The starting design was a 121-residue nanobody (VHH) set against a bacterial resolvase domain, where it covered one helix, the loop after it and the following strand. All structures and binding effects described here were computed, not measured.

Target sequence: MARIGYARVSSVGQSLGTQIAKLAACDKIYQETQSGTTAKRPQLAACLEYLREGDTLVVTRLDRLARSTYHLCQIAAELTRKQVDLHVLDQQINTHDATGRLVFHMLGAIAQFETELRAERQMDGIRLGSRLWET

Starting nanobody: QVQLVESGGGLVQAGGSLRLSCAASGFIFSTAYFHWYRQAPGKEREWVAAIDTGGGGTHYADSVKGRFTISRDNAKNTVYLQMNSLKPEDTAVYYCNVAALEDDGTYDIYWGQGTQVTVSA

Modelled complex:
């Protein structure tokens, strides 16, 4: 059962070193420097592929893992499907305990509900003040 | 083979100073991040200090800020922890920890054996 860290910064610098330090108790750390010119996250994809049942994904904060609630819930669904735990160090979220699992499942339920509401509004032709259907 | 060898631990009276050293080999020193951790009897291991690859980025736990200084000497492949104004609560085994950059862009984590620091009242 491995603890696998994931770190992300927008530029090379002090923020990566701080995240690495907090994740240094992990067995391995995947890291990305995400520039303003690309939104792709190949190291996150490699990290998720590397994770096996019973492993724990460790991040310092949720915003290192996901840019939006929707994206967070997609990752949560994948981790749940793979039976991989999540530990968010600075936000005290740990799915090894029942409270952490409840919080994580609630995030998934909220995202599914929002997805269903978007589908209903599109079917009815209702306008909600936003034209950006993909956001 | 990756090796981290700590030294410089010992017994010191409160208010005293010690300098720990971590001699490193088996990986590219200049691209590695180094950390000091400590573990007191009956407690979980805790992070103490971190130093970035260039040596300019240093970070400290609140409990040691202003008293401890981490540094690195790339020519000697050695990391240091200067510990001043030592308190009895600093008593612990101190571990050197490295995040060593691999060819695939990930960091592998290695630990030293630890060195005992005991601070008497």
């Amino acid at each position: 059962m491995a603890r696998i860290g994931y770190a992300r910064v927008s530029s090379v610098g002090q923020s990566l070193g701080t995240q690495i330090a907090k994740l240094a108790a992990c067995d391995k750390i995947y890291q990305e420097t995400q520039s303003g010119t690309t939104a792709k996250r190949p190291q996150l994809a490699a990290c998720l592929e590397y994770l096996r049942e019973g492993d724990t994904l460790v991040v310092t904060r949720l915003d290192r893992l996901a840019r939006s609630t929707y994206h967070l819930c997609q990752i949560a669904a994948e981790l749940t499907r793979k039976q991989v735990d999540l530990h968010v160090l600075d936000q005290q979220i740990n799915t090894h305990d029942a409270t952490g699992r409840l919080v994580f499942h609630m995030l998934g339920a909220i995202a599914q509900f929002e997805t269903e509401l978007r589908a209903e509004r599109q079917m009815d032709g209702i306008r909600l003040g936003s034209r950006l259907w993909e956001t | 083979q990756v090796q981290l060898v700590e030294s410089g631990g010992g017994l010191v009276q409160a208010g005293g100073s010690l300098r720990l050293s971590c001699a490193a080999s088996g990986f590219i020193f200049s691209t590695a991040y180094f950390h000091w951790y400590r573990q007191a009897p009956g407690k979980e291991r805790e992070w103490v200090a971190a130093i970035d690859t260039g040596g300019g980025g240093t970070h400290y736990a609140d409990s040691v800020k202003g008293r401890f200084t981490i540094s690195r000497d790339n020519a000697k492949n050695t990391v240091y922890l200067q510990m001043n104004s030592l308190k009895p609560e600093d008593t612990a085994v101190y571990y050197c920890n490295v995040a060593a950059l691999e060819d695939d862009g990930t960091y592998d984590i290695y630990w030293g054996q630890g060195t005992q620091v005991t601070v008497s009242a």

Residues are numbered sequentially along each chain, not by an antibody scheme. On the target helix, the binder's CDR1 residue Y33 lay against G17 and I20, and its H35 against I20, A21 and A24. From the framework, W47 rested on target A21, while Y37 touched target A24 and hydrogen-bonded to the backbone of A21.

CDR3 supplied the rest. Its N97 hydrogen-bonded to the backbone of target A24, and its stretch from G105 to I109 ran beside the target strand. There the binder's G105 and Y107 made backbone hydrogen bonds, T106 and D108 engaged target K28, and I109 sat where the helix turns into the strand. This design was the first template, the running best on which substitutions were made.

## Variant 1: G105Q

The CDR3 substitution G105Q was predicted to leave binding about unchanged. The glycine had bonded to target Q31 through its backbone, and glutamine likewise made a backbone bond there while adding side-chain contact with target Q43. Elsewhere, the hydrogen bonds from binder Y37 to target A21 and from binder T106 to target K28 disappeared. Gain and losses may have cancelled, and the template was kept.

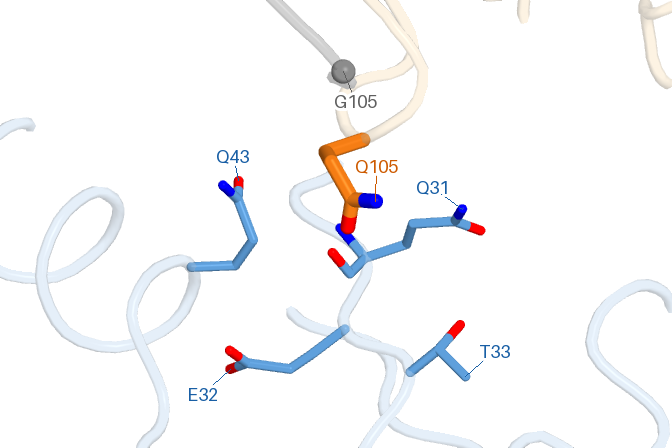
G105Q beside target Q31 and Q43, with the old residue in gray, the new side chain in orange and target residues in blue. These views use one predicted model apiece and draw its polar contacts as dashes; the text goes by what most predictions agree on, which may be fewer bonds.

## Variant 2: N97H

N97H, in CDR3, was predicted to diminish binding sharply. Asparagine had hydrogen-bonded to the backbone of target A24, at the end of the helix, whereas the histidine variant could not be placed reliably on the target. A bulkier ring probably could not make the same bond in that space.

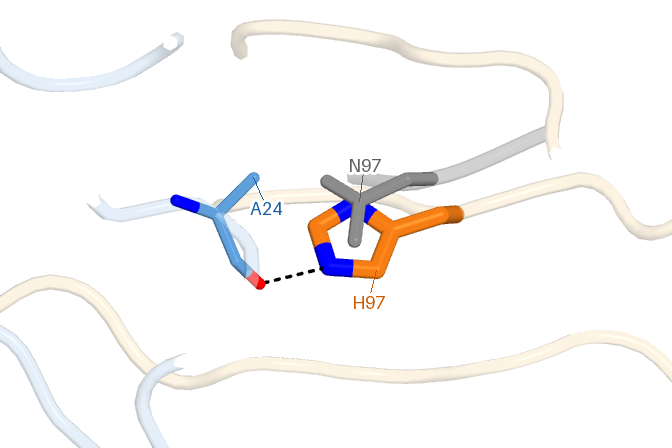
N97H next to target A24.

## Variant 3: Y33K and I109S

Pairing Y33K in CDR1 with I109S in CDR3 was predicted to destabilize the complex severely. The tyrosine had covered target G17 and I20, and the isoleucine had nestled among target A24, C26, D27 and I29. No dependable arrangement emerged for the variant. Both substitutions traded packing surface for polar groups, so either could have been responsible.

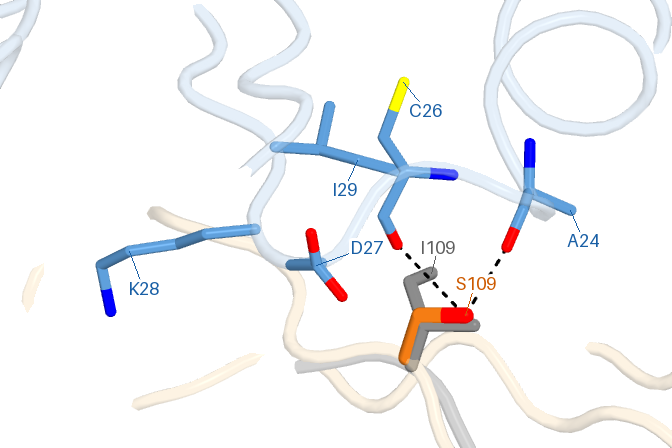
I109S among target A24, C26, D27 and I29.

## Variant 4: Y33F, F34M, T53S and A100V

This variant combined Y33F and F34M in CDR1, T53S in CDR2 and A100V in CDR3, and was predicted to diminish binding. Of the replaced residues, only Y33 had made steady contact, with target G17 and I20. The variant's position on the target was uncertain. Losing the tyrosine hydroxyl may have mattered, but so may changes in loop shape from the other substitutions.

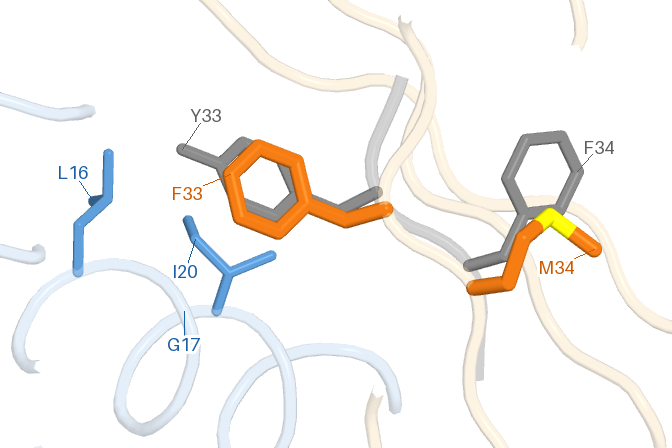
Y33F and F34M with target L16, G17 and I20.

## Variant 5: D52N, N97G, T106F and Y107M

D52N in CDR2, together with N97G, T106F and Y107M in CDR3, was predicted to diminish binding greatly. Binder D52 had only grazed target G17, but N97 had bonded to target A24, T106 had engaged target K28 and Y30, and Y107 had lain on target I20 and Q31. The variant found no clear docking position. It removed hydrogen-bonding side chains and an aromatic ring at once, so the cause could not be singled out.

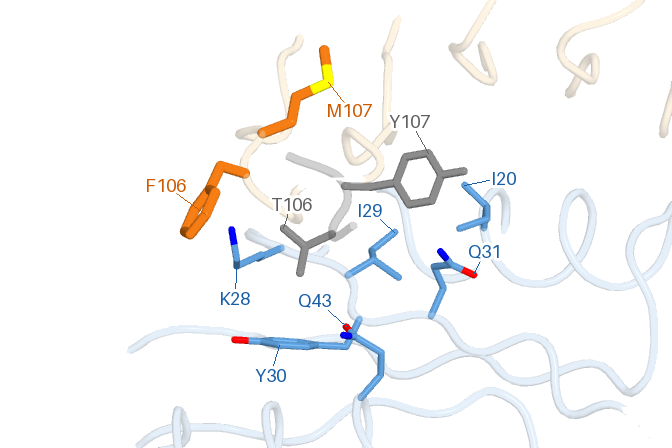
T106F and Y107M laid onto the template's pose, near target I20, K28, Y30 and Q31.

## Variant 6: D104S and I109F

The CDR3 pair D104S and I109F was predicted to destabilize the complex strongly. Binder D104 had merely brushed target K28 and Q43, while I109 had been closely fitted between target A24 and I29. The new contacts could not be established. A phenyl ring too large for that corner is a plausible cause, although the loss of negative charge near target K28 may have contributed.

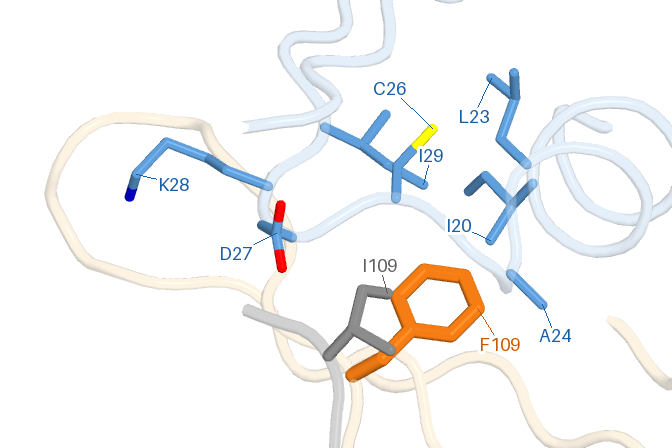
I109F with target L23, A24, C26 and I29.

## Variant 7: I109H

On its own, I109H was predicted to diminish binding steeply. Isoleucine had offered a branched hydrocarbon surface to target A24, C26, D27 and I29, and with histidine the nanobody had no well-defined placement. This isolated binder position 109 as sensitive, presumably because a flat, polar ring fits the site poorly.

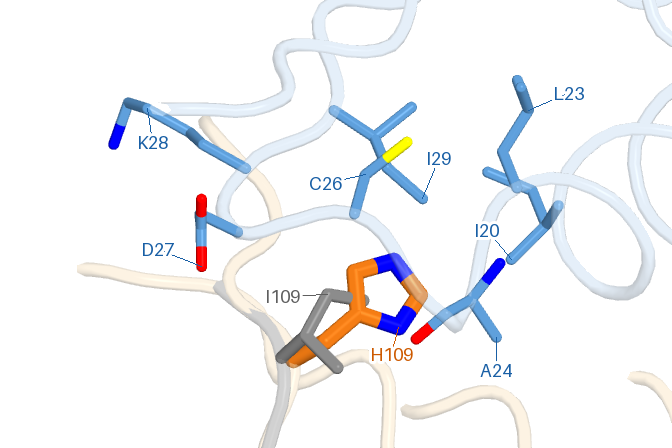
I109H overlaid on the template's pose, with target A24, C26, D27 and I29.

## Variant 8: A99M

A99M, in CDR3, was predicted to destabilize the complex greatly. Alanine had made only glancing contact with target I20, and the methionine variant gave no trustworthy model of the interface. Light contact need not mean spare room: the longer side chain may have crowded target I20 or neighbouring binder residues.

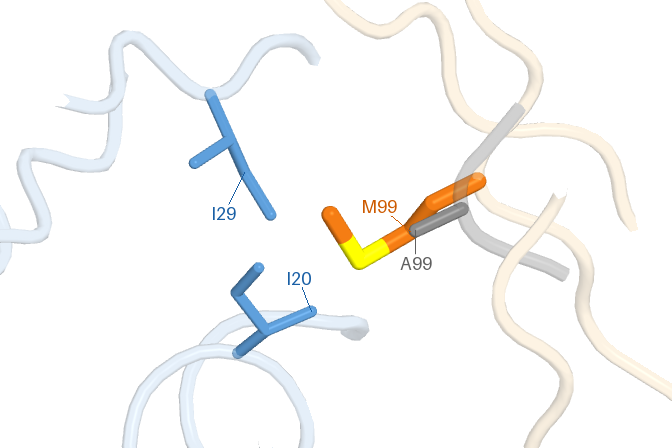
A99M near target I20 and I29.

## Variant 9: A99V

A99V was also predicted to diminish binding by a wide margin. Valine is only two carbons larger than the alanine that had skimmed target I20, yet the nanobody again could not be docked with confidence. Taken with the methionine result, this suggested that binder position 99 needs a very small side chain.

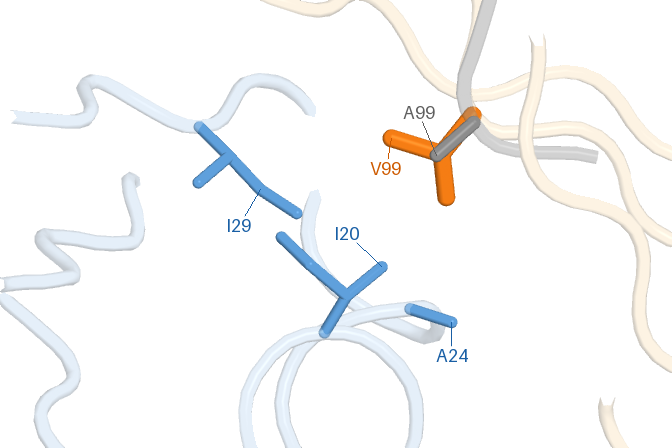
A99V with target I20, A24 and I29.

## Variant 10: A50W, N97D, T106P and D108N

Introducing A50W in CDR2 with N97D, T106P and D108N in CDR3 was predicted to destabilize the complex severely. Binder A50 had lightly touched target A21, N97 had bonded to target A24, and T106 and D108 had held target K28 by a hydrogen bond and a salt bridge. No reliable bound structure resulted. Each substitution carried a risk: tryptophan adds bulk, aspartate cannot donate a hydrogen bond to a backbone carbonyl, proline constrains the chain, and asparagine removes the charge.

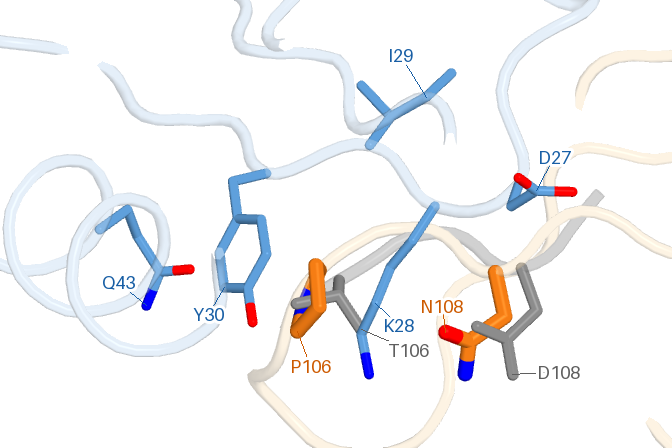
T106P and D108N beside target D27, K28 and Y30.

## Variant 11: A50S, D52Y, N97Y and I109M

A50S and D52Y in CDR2, plus N97Y and I109M in CDR3, were predicted to diminish binding heavily. The original CDR2 residues had been at the fringes of target A21 and G17, while binder N97 and I109 had both met target A24. How the variant would sit remained unresolved. The CDR3 substitutions were the likelier causes, since both positions had been sensitive when changed alone.

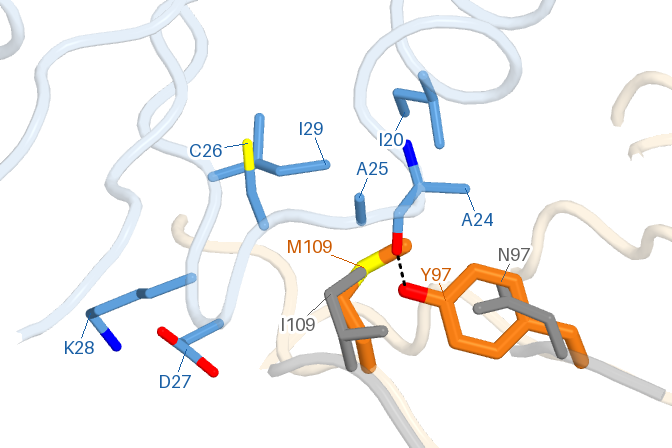
I109M and N97Y around target A24, A25, C26 and I29.

## Variant 12: Y33S

The single CDR1 substitution Y33S was predicted to destabilize the complex strongly. Tyrosine had lain over target G17 and I20, and the serine variant had no settled position. A glycine leaves a flat patch on a helix that an aromatic ring can cover, and serine was probably too short to do so.

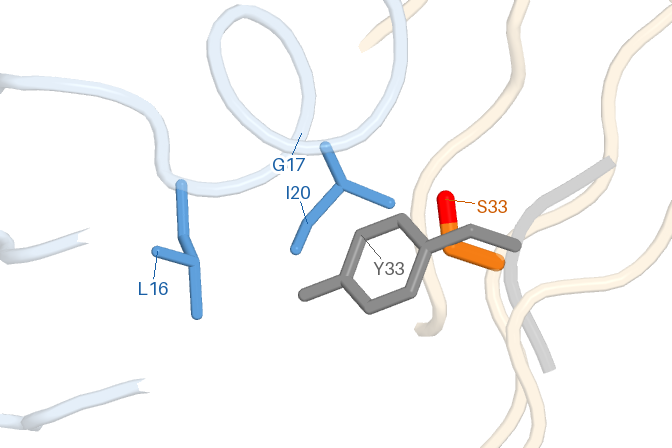
Y33S facing target L16, G17 and I20.

## Variant 13: H35T

H35T, in CDR1, was predicted to diminish binding. Histidine had spanned target I20, A21 and A24, across successive helical turns. Threonine's contacts could not be assigned with confidence, but its shorter reach may have left that surface poorly covered. The starting design remained the template.

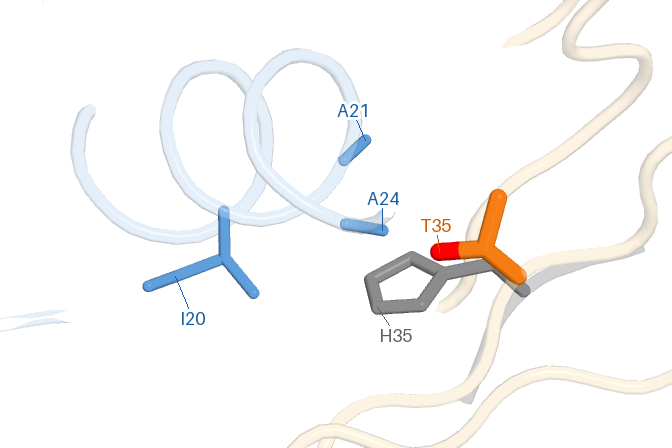
H35T with target I20, A21 and A24.

## Variant 14: I28T and G54S

Together, I28T in CDR1 and G54S in CDR2 were predicted to boost binding. Neither position touched the target steadily before or after, and the hydrogen bond from binder Y37 to the backbone of target A21 was lost, so the contacts did not explain the gain. This variant became the template, carrying both substitutions forward.

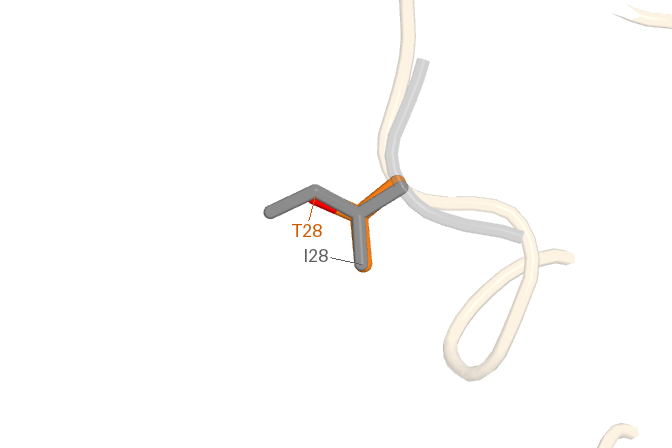
I28T on the binder, with no target residue near enough to be drawn.

## Variant 15: Y33H, Y107G, D108E and I109A

On the new template, Y33H in CDR1 with Y107G, D108E and I109A in CDR3 was predicted to diminish binding drastically. Binder Y33 and Y107 had both leaned on target I20, and D108 had paired with target K28. In this template, binder I109 also made a backbone hydrogen bond with target D27. The variant lacked a convincing fit, perhaps because glycine and alanine stripped away much of the CDR3 packing surface, though no substitution was tested separately.

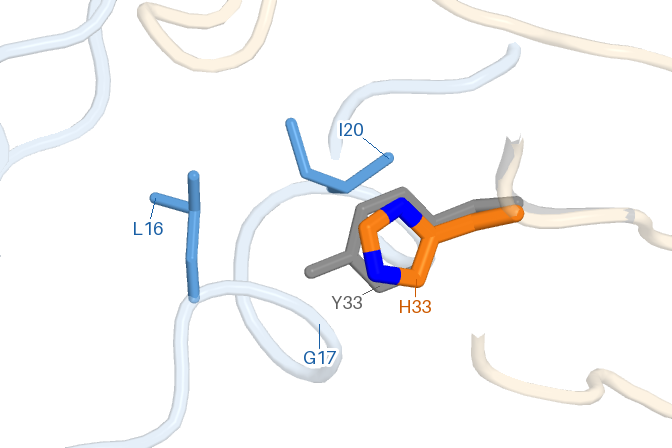
Y33H placed onto the template's pose, near target L16, G17 and I20.

## Variant 16: E102Q

E102Q, in CDR3, was predicted to stabilize the complex. Neither glutamate nor glutamine made persistent contact with the target, so direct interactions offered no explanation. Removing a negative charge may have affected the loop's conformation or longer-range electrostatics. E102Q joined I28T and G54S in the template.

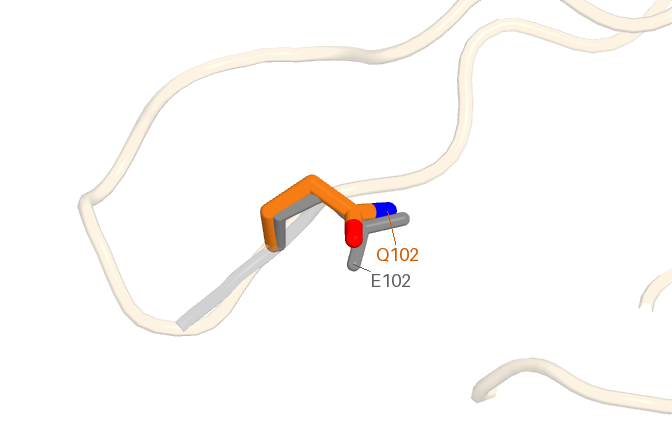
E102Q on the binder, with no target residue within drawing range.

## Variant 17: A32G, F34M, T53P and Y107F

A32G and F34M in CDR1, T53P in CDR2 and Y107F in CDR3 were jointly predicted to boost binding. Like tyrosine, F107 lay against target I20 and Q31 and made a backbone hydrogen bond with target I29, but it also packed against that isoleucine. The other positions had no steady target contact in either form.

A less polar ring may suit the two target isoleucines, while glycine and proline could have reshaped the binder's loops. The credit belonged to the set, particularly as F34M had also appeared in the unfavorable variant 4. All four substitutions entered the template.

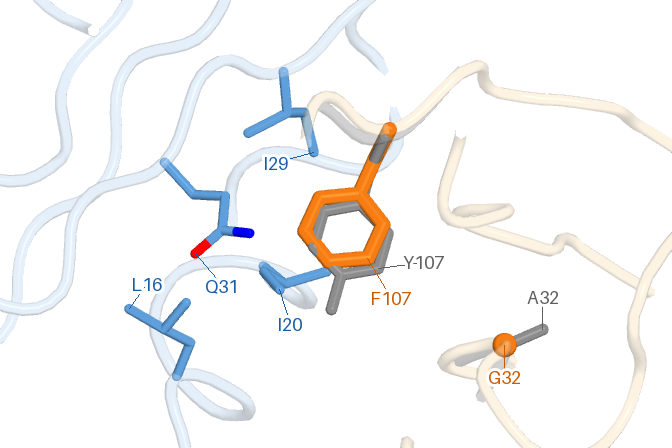
Y107F and A32G with target L16, I20, I29 and Q31.

## Variant 18: F107W and I109F

F107W with I109F, both in CDR3, was predicted to destabilize the complex severely. In the template, both residues had pressed against target I29, and their backbones had bonded to target I29 and D27 respectively. The variant could not be positioned reliably. Larger rings may have pushed CDR3 off the strand, but I109F had also been part of variant 6, and the effect of tryptophan alone remained unknown.

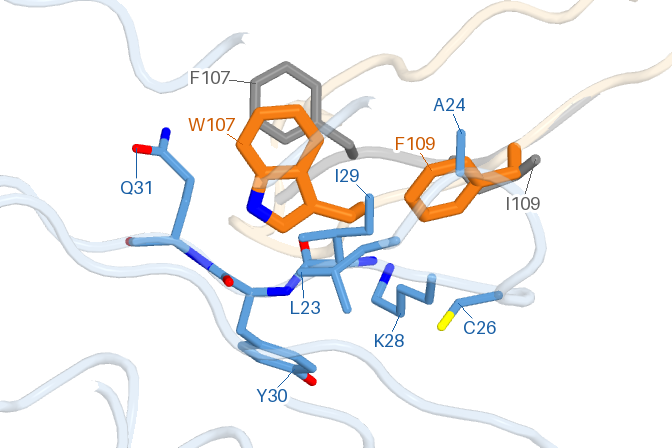
I109F and F107W superimposed on the template's pose, with target A24, C26, I29 and Q31.

## The resulting design

The best design overall was variant 17, carrying I28T, A32G, F34M, T53P, G54S, E102Q and Y107F. Relative to the start, these were predicted to boost binding greatly. Its interface was modelled with confidence and closely resembled the original, with binder Y37 now hydrogen-bonded to the backbones of both target A21 and A25.

Final nanobody: QVQLVESGGGLVQAGGSLRLSCAASGFTFSTGYMHWYRQAPGKEREWVAAIDPSGGGTHYADSVKGRFTISRDNAKNTVYLQMNSLKPEDTAVYYCNVAALQDDGTFDIYWGQGTQVTVSA

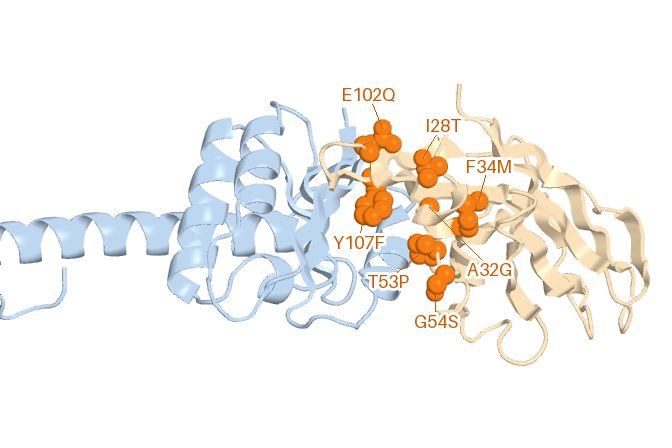
The whole final complex, with the target in pale blue, the binder in pale orange and side chains that differ from the start as orange spheres.

## What this target wants from a binder

The predictions favored broad ring side chains over the target helix, which exposes the small G17, A21 and A24 beside I20. Binder Y33, H35, Y37 and W47 supplied that cover, and the compact amide of N97 bonded to the backbone at the helix end. Along the target strand, they favored a CDR3 that pairs backbone to backbone, with a phenyl-sized ring at 107 and a branched aliphatic isoleucine at 109. Every template also kept the hydroxyl of T106 and the negative charge of D108 for target K28, although neither was varied alone.

The predictions argued against shrinking binder Y33 or H35, enlarging A99, and replacing N97 or I109. Gains came from variants that preserved this core and changed residues outside the contact surface, in one case alongside the conservative Y107F.